# Mutating a minibinder against a phage terminase large subunit

The target was a phage terminase large subunit from Methanobrevibacter, possibly a single domain of it.

Target sequence: MISNNDFLKIPIIRIIRYWDLAATEVLNDDRLKGSDSDYTAGVLLAKDINGNIYIVDSYEFQLKSRNLINEFINTAARDKSDVQYIELDGSTGKNFGLLIIDELTRRGFTTGTGNSRENKVGRARRVSADIQKNGIYLVGKDSAGFTKKWVMEFLEKITAYPNEAIHDDCVVAFTGGYEKIANEKQPKRVDVDKWYFHITL

Starting binder sequence: MIELPKGKLYARIRLYDQENPTKPLDYPHFEYENKGLTLEEVREKVKEAMKKAGIKNKAKLFVFNEDFVYEIDVN

This is the structural model for those sequences.
């Protein structure tokens, strides 16, 4: 487990956020039982110059009718990601995912899609095997060295999967995001931090 | 001239590839506290910053929050 300060020193070449959406027919009531699709989860992943992969953030929330789009916009605005990915996994999720993509694209964000037609347990097994071989890093401490709030719950869900007693939306978001960032061709980046600091408003 | 709401706003600049100007490049963005700037004034500050940095790419500026977005060509 490394800190935000340790992470800032790493030569990162790619950062993505990958979202798994709650089903749109799920009520805004966290008392609903037996449905892991009642949470939206987005996992932020990074890749360094050596191909090492980092889990930077995990964010989960329940569907809220009026503010749902706002959560994606505000998260994207705070992320320093190259791409915001939305997993499209059904007719209901597809339509809502396309709305989110439109709202982000209108604001100049780069978006992409993930579509798992495969068994999600099978995807998780492939990702687990790759992590056992190559390792993975967790950016789990804040700048003051304290464990971030999301970390313990995230690790519990990852280690328990597949477990019907625990919602697994962050696992779906994580494994989908991992396959994207691990297999993705390295894009050319513009070094924008240098000139970006000269914008005075 | 387009007036922008006062308060916290985000600005995102989309650069386009010099060799293929229809192909967008990955980001930057920044947030700022608007104290009365117009969209055109923000664009001119971005244009000057790009000129100082020697960045000649075609660019679009997006000024937004959760309620609205404005898009304007920088150059």
């Amino acid at each position: 487990m490394i800190s935000n300060n340790d992470f800032l020193k790493i030569p990162i070449i790619r950062i993505i956020r990958y979202w798994d959406l709650a089903a749109t027919e799920v009520l805004n009531d966290d008392r609903l039982k037996g449905s892991d699709s009642d949470y939206t989860a987005g996992v932020l992943l990074a890749k360094d110059i050596n191909g090492n992969i980092y889990i930077v953030d995990s964010y989960e929330f329940q569907l809220k009718s009026r503010n749902l789009i706002n959560e994606f916009i505000n998260t994207a605005a705070r992320d320093k990601s190259d791409v915001q990915y939305i997993e499209l996994d059904g007719s209901t999720g597809k339509n809502f995912g396309l709305l989110i993509i439109d709202e982000l694209t209108r604001r100049g964000f780069t978006t992409g899609t993930g579509n798992s037609r495969e068994n999600k347990v099978g995807r998780a097994r492939r990702v687990s095997a790759d992590i056992q071989k190559n390792g993975i890093y967790l950016v789990g401490k804040d700048s003051a060295g304290f464990t971030k709030k999301w970390v313990m719950e995230f690790l519990e869900k990852i280690t328990a999967y597949p477990n019907e007693a625990i919602h697994d939306d962050c696992v779906v978001a994580f494994t989908g995001g991992y396959e994207k960032i691990a297999n993705e061709k390295q894009p050319k980046r513009v070094d924008v931090d240098k000139w970006y600091f000269h914008i005075t408003l | 001239m387009i007036e922008l709401p006062k308060g916290k706003l985000y600005a995102r600049i989309r650069l386009y590839d010099q060799e293929n100007p229809t192909k967008p490049l990955d980001y930057p963005h920044f947030e700022y506290e608007n104290k009365g700037l117009t969209l055109e004034e923000v664009r001119e500050k971005v244009k000057e910053a790009m000129k100082k940095a020697g960045i000649k790419n075609k660019a679009k500026l997006f000024v937004f929050n959760e309620d609205f977005v404005y898009e304007i060509d920088v150059n």

All structures and binding effects described here came from computation, and none was measured.

## R12->L

The call for R12->L was that predicted binding went down. On the binder's first strand, R12 had hydrogen-bonded to the backbone of target G108 and packed against G108 and F109. The mutant could not be placed reliably on the target. Leucine's side chain cannot hydrogen-bond, which may have mattered beside this exposed backbone.

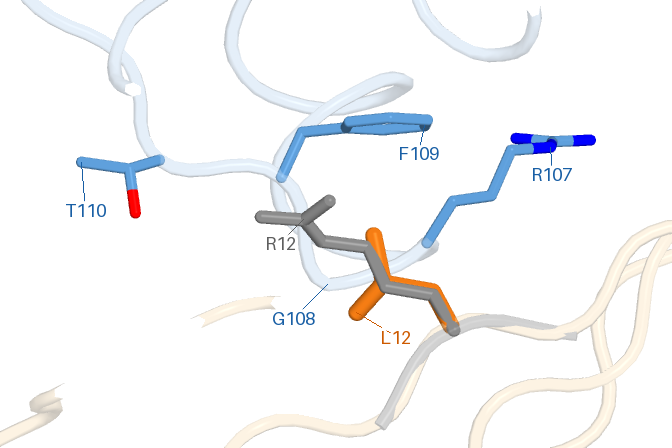
R12->L overlaid on the earlier pose near target R107 to T110, with the old side chain gray, the new one orange and target residues blue. In every panel, a dashed line is a polar contact in that particular model; some don't hold up in repeat predictions, and the text doesn't count them.

## Y10->F + L25->Q + E31->Q + L37->I

By the model's reckoning, this mutant was a weaker binder than the best design so far. Binder Y10 had rested on target A77, while loop residues L25 and L37 met target V190 and L201; E31 had no steady partner. Making position 25 polar may have cost a hydrophobic contact, but the mutant's placement was uncertain and no mutation was tested alone.

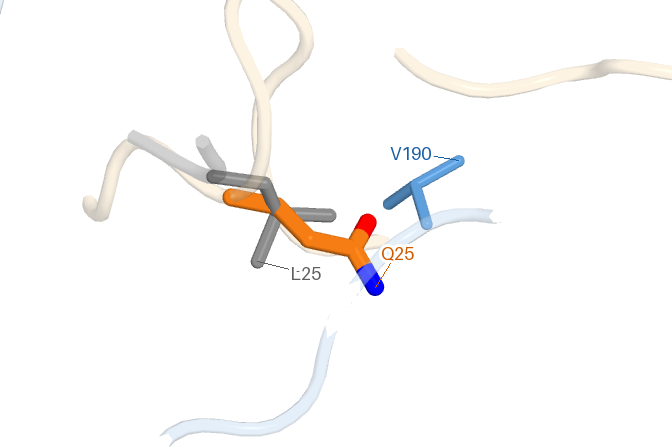
L25->Q overlaid on the earlier pose beside target V190.

## I13->L + H29->R

Given I13->L + H29->R, the mutant was expected to fall short of the best design so far, and it had no dependable binding pose. Binder I13 had touched target W195. H29, on the second strand, had packed against target A77 and K80 and hydrogen-bonded to A77's backbone. A long, positive arginine might fit poorly near K80, although leucine's different branching could also have contributed.

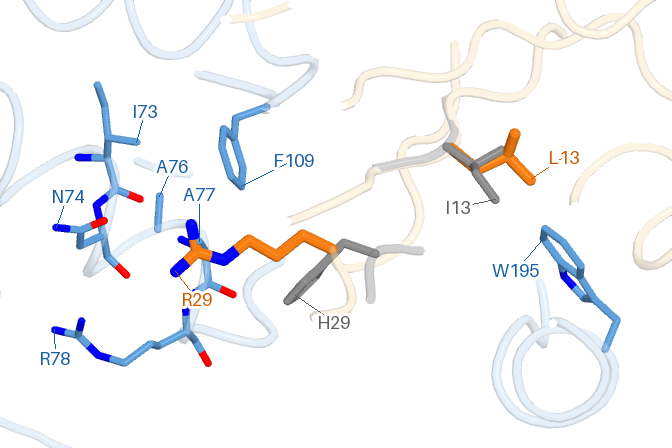
H29->R + I13->L overlaid on the earlier pose, with target residues including A77, F109 and W195.

## R12->K + L25->V + L37->K + K45->G

For this mutant, predicted affinity fell, and its position on the target was unresolved. Binder R12 had met target G108 and F109, and L25 had met V190. Binder L37 and helix residue K45 had both covered target L201. Adding a charge at 37 and removing the side chain at 45 plausibly spoiled that cover, and glycine also tends to destabilize helices.

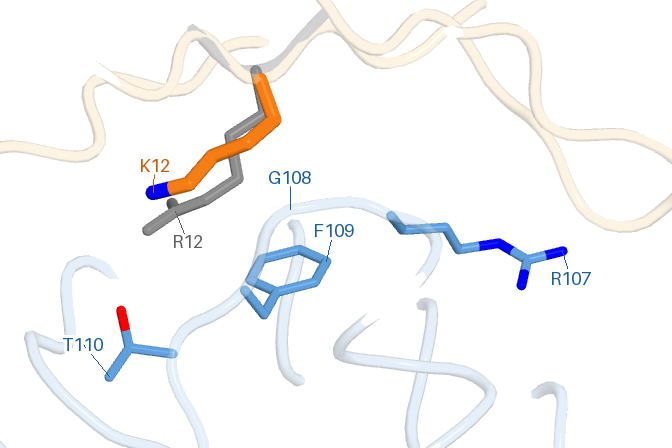
R12->K overlaid on the earlier pose near target R107 to T110.

## A11->I + F62->Y

Here the call was that predicted binding went up, and this mutant became the best design so far. On the binder's first strand, A11 had lacked a steady contact, whereas I11 just reached target L201. On the third strand, Y62 lay against target R107 and G108 as phenylalanine had. Binder V42 lost its contact with L201. These small shifts did not clearly explain the gain.

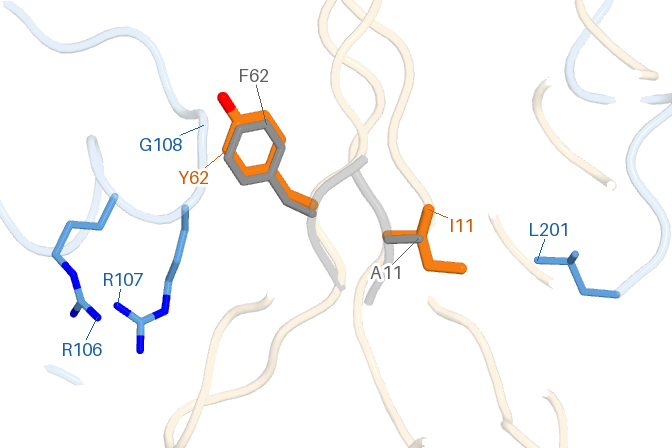
F62->Y + A11->I with target R106, R107, G108 and L201.

## P24->D + A49->I

The model rated this mutant a much weaker binder than the best design so far and gave it no reliable pose. Binder P24, in a loop, had only grazed target T110, while A49 in the helix sat against target I199. Isoleucine may have crowded that spot, or losing proline may have loosened the loop.

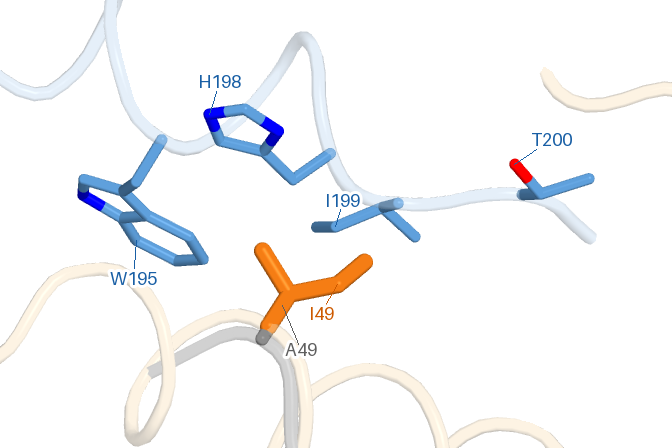
A49->I overlaid on the earlier pose near target W195 and H198 to T200.

## R14->Q

With R14->Q, the mutant was expected to fall far short of the best design so far. From the binder's first strand, R14 had hydrogen-bonded to target T110 and the backbone of G108. The mutant found no convincing placement. Glutamine is polar but shorter and uncharged, suggesting that arginine's reach and hydrogen-bond donors mattered here.

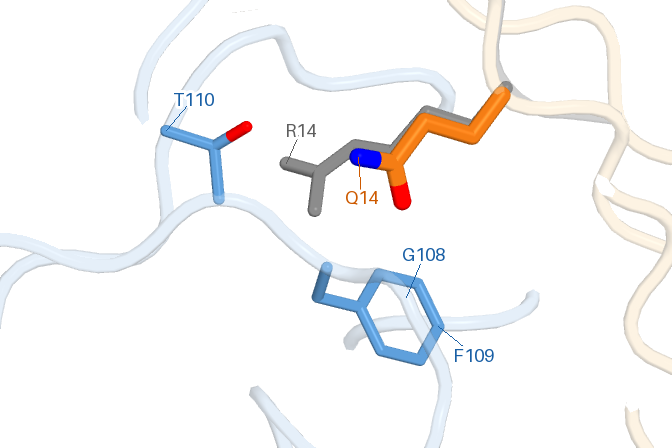
R14->Q overlaid on the earlier pose near target G108, F109 and T110.

## I55->M + Y62->I

Predicted affinity fell sharply for this mutant, whose pose was uncertain. Binder loop residue I55 had only brushed target W195, while Y62 had lain against target R107 and G108. A flat ring suits a glycine, which leaves its backbone accessible, so branched isoleucine was the likelier culprit, though it was not tested separately.

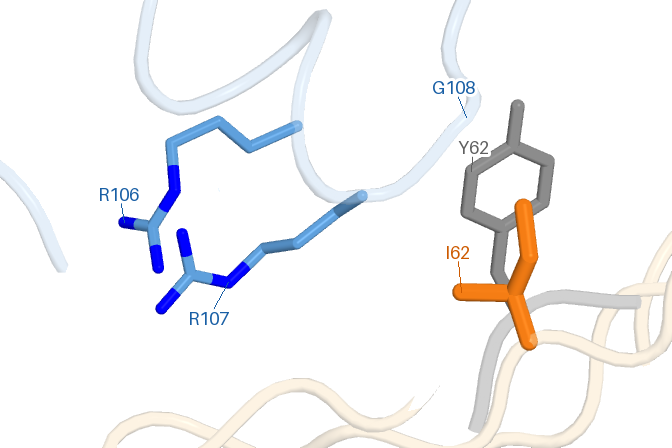
Y62->I with target R106, R107 and G108.

## R12->N + K45->R + E66->V + V69->S

The call for this mutant was a large rise in predicted binding, making it the best design so far. Binder R12, by then packing only on target F109, gave way to an asparagine that hydrogen-bonded to the backbone of target R107 and packed on G108. Binder S69, on the fourth strand, added a hydrogen bond to the backbone of target R106, where valine had only packed.

In a binder loop, V66 gave up glutamate's hydrogen bond to target N74 but gained hydrophobic contact with I73, keeping its backbone bond to R107. Binder R45 covered target L201 as lysine had. Short polar groups seemed to suit the target's backbone, and valine its helix, but the credit belonged to the set.

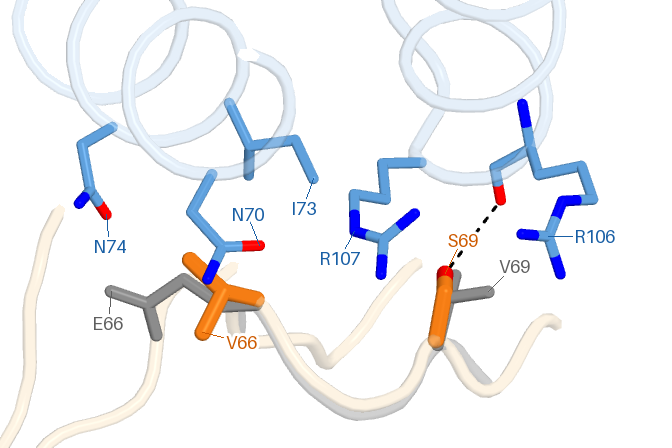
E66->V + V69->S with target N70, I73, N74, R106 and R107.

## F68->I

By the model's reckoning, F68->I bound about as well as the best design so far, and it was not kept. Either side chain, on the binder's fourth strand, merely skimmed target R107, which probably explained the tolerance. Elsewhere, the binder's helix gained contacts with target W195, H198 and L201, while binder F64 lost target A77 and S69 lost its bond to R106.

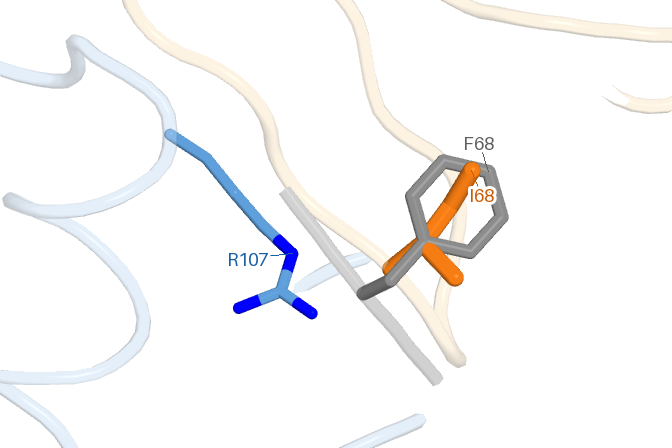
F68->I beside target R107.

## R14->F + Y62->V

Given R14->F + Y62->V, binding was expected to be far poorer, and no trustworthy pose emerged. Phenylalanine could not reproduce binder R14's hydrogen bond to target T110, and valine lacked the ring that Y62 had spread across target R106 to G108. Both echoed earlier losses at these positions, so either could have been responsible.

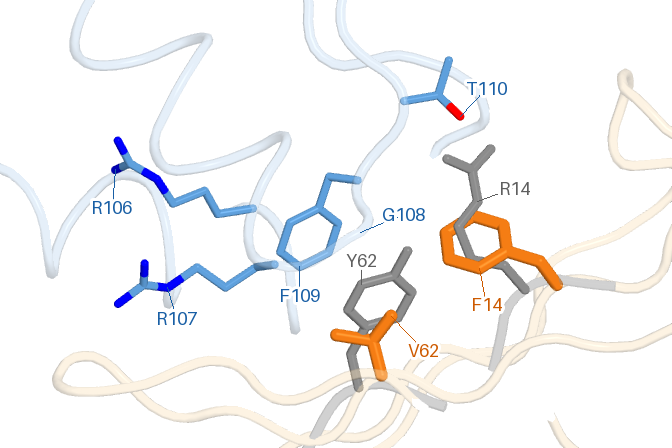
Y62->V + R14->F with target R106 to T110.

## I13->T + Y27->F + F64->W + S69->T

For this mutant, computed affinity dropped steeply, although contacts could still be traced. Binder I13 had lightly touched target W195, F197 and I199, whereas T13 packed on F197 alone. In a binder loop, F27 reached target W195 to F197, where tyrosine had no steady partner.

On the binder's third strand, W64 kept target I73, R107 and F109 but lost A77, and neighboring V66 lost I73. Binder T69 hydrogen-bonded to target R107 instead of R106's backbone. The bulkier tryptophan may have disturbed this patch, but that remained an inference.

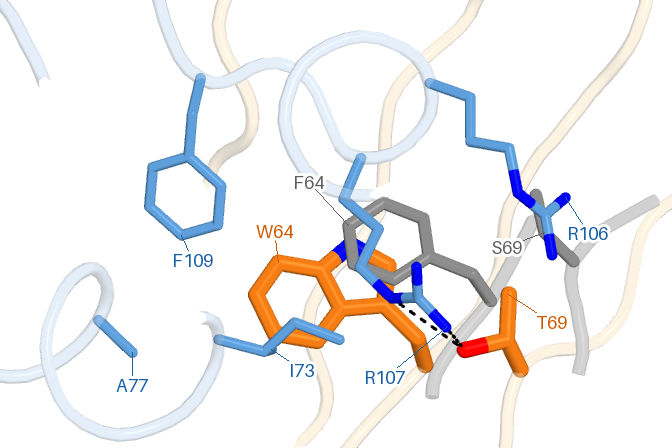
F64->W + S69->T with target I73, A77, R106, R107 and F109.

## N12->D + L15->Q + L37->K + D67->Q

The call here was a steep fall in predicted binding, with no reliable placement. Aspartate lacks the amide donor that binder N12 presumably offered to target R107's backbone. Binder L15 and L37 had packed on target W195 and L201, hydrophobic partners less suited to glutamine and lysine. Binder D67 had hardly touched target R107. The effects could not be separated.

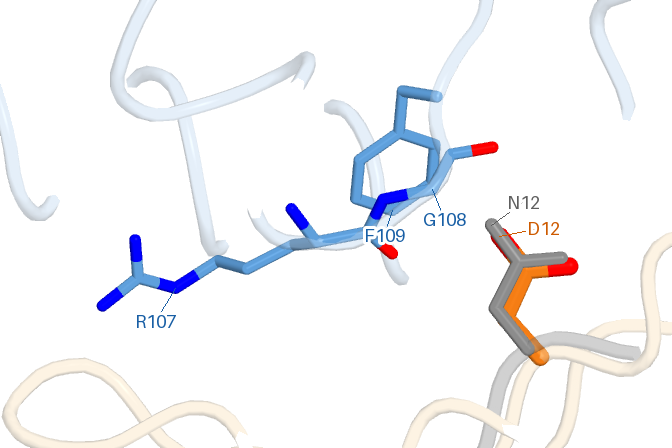
N12->D overlaid on the earlier pose near target R107, G108 and F109.

## Y27->H

The model judged Y27->H a stronger binder, and it became the best design so far. Tyrosine in this binder loop had made no steady contact. Histidine packed on target F109 and T110 and hydrogen-bonded to T110 and to the backbones of D82 and T110. Next door, binder D26 gained contact with target R189 and a bond to V190's backbone, while R14 stopped packing on G108.

This mutation stood alone, so the gain was its own. A compact ring able to donate and accept hydrogen bonds apparently suited these target loops.

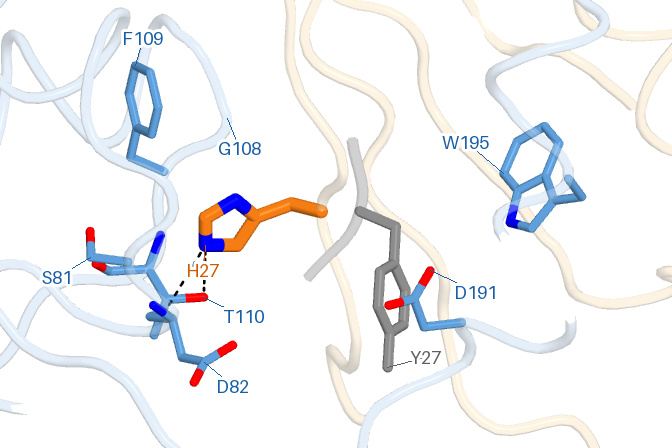
Y27->H with target residues including D82, F109 and T110.

## I13->F + S69->P

With I13->F + S69->P, the mutant was expected to trail the best design so far. Binder F13 kept target W195 and added I199. P69 packed on target R106 and R107 but lost serine's hydrogen bond, and proline generally fits strands poorly. Binder R14, D26 and H27 also lost bonds to the target's backbone, though H27 and H29 formed others. The extra packing apparently did not compensate.

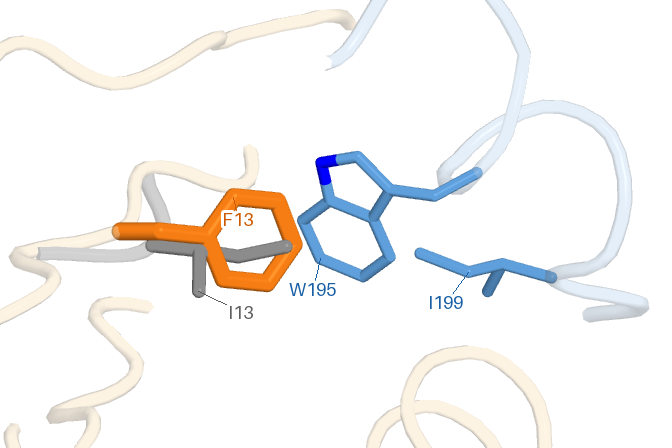
I13->F with target W195 and I199.

## I11->M + R45->Y + F64->Y + V66->K

Predicted affinity fell far below that of the best design so far. Binder M11 only grazed target I199 and L201, where isoleucine had packed on L201. Y45 retained L201 but lost arginine's bond to the backbone of target T200, and binder F30 and V42 also lost L201. Binder Y64 lost target A77, and K66 lost I73. Packing thus thinned in both regions, with no single mutation isolated.

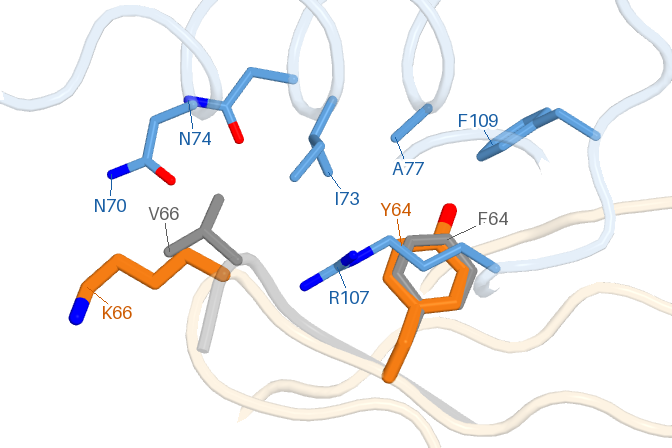
F64->Y + V66->K with target N70, I73, N74, A77, R107 and F109.

## What the predictions favor

The best design overall carried A11->I + R12->N + Y27->H + K45->R + F62->Y + E66->V + V69->S. It was predicted to bind far better than the starting design, with a confidently modelled interface.

Final binder sequence: MIELPKGKLYINIRLYDQENPTKPLDHPHFEYENKGLTLEEVRERVKEAMKKAGIKNKAKLYVFNVDFSYEIDVN

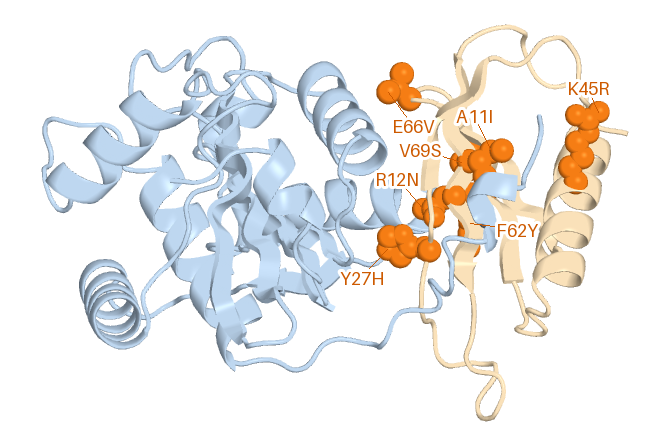
The final complex, with the target pale blue, the binder pale orange and side chains that differ from the start as orange spheres.

Along target R106 to T110, the predictions favor hydrogen bonds to exposed backbone. Single mutations gave the clearest support, for arginine at binder position 14 and histidine at 27. Asparagine at 12 and serine at 69 fit the same pattern, though they arrived together with other changes. An aromatic ring at 62 covers this stretch.

Against the target helix bearing I73 and A77, they favor phenylalanine at binder position 64, valine at 66 and histidine at 29. Around target W195, I199 and L201, they favor hydrophobic cover from binder I11, I13, L15, F30, L37 and A49, with R45 reaching the backbone of target T200.

The changes to avoid, judged mostly from combined mutations, are replacing binder R14, putting leucine or aspartate at 12, removing the ring at 62, enlarging the ring at 64, and placing polar or charged side chains at 15 and 37.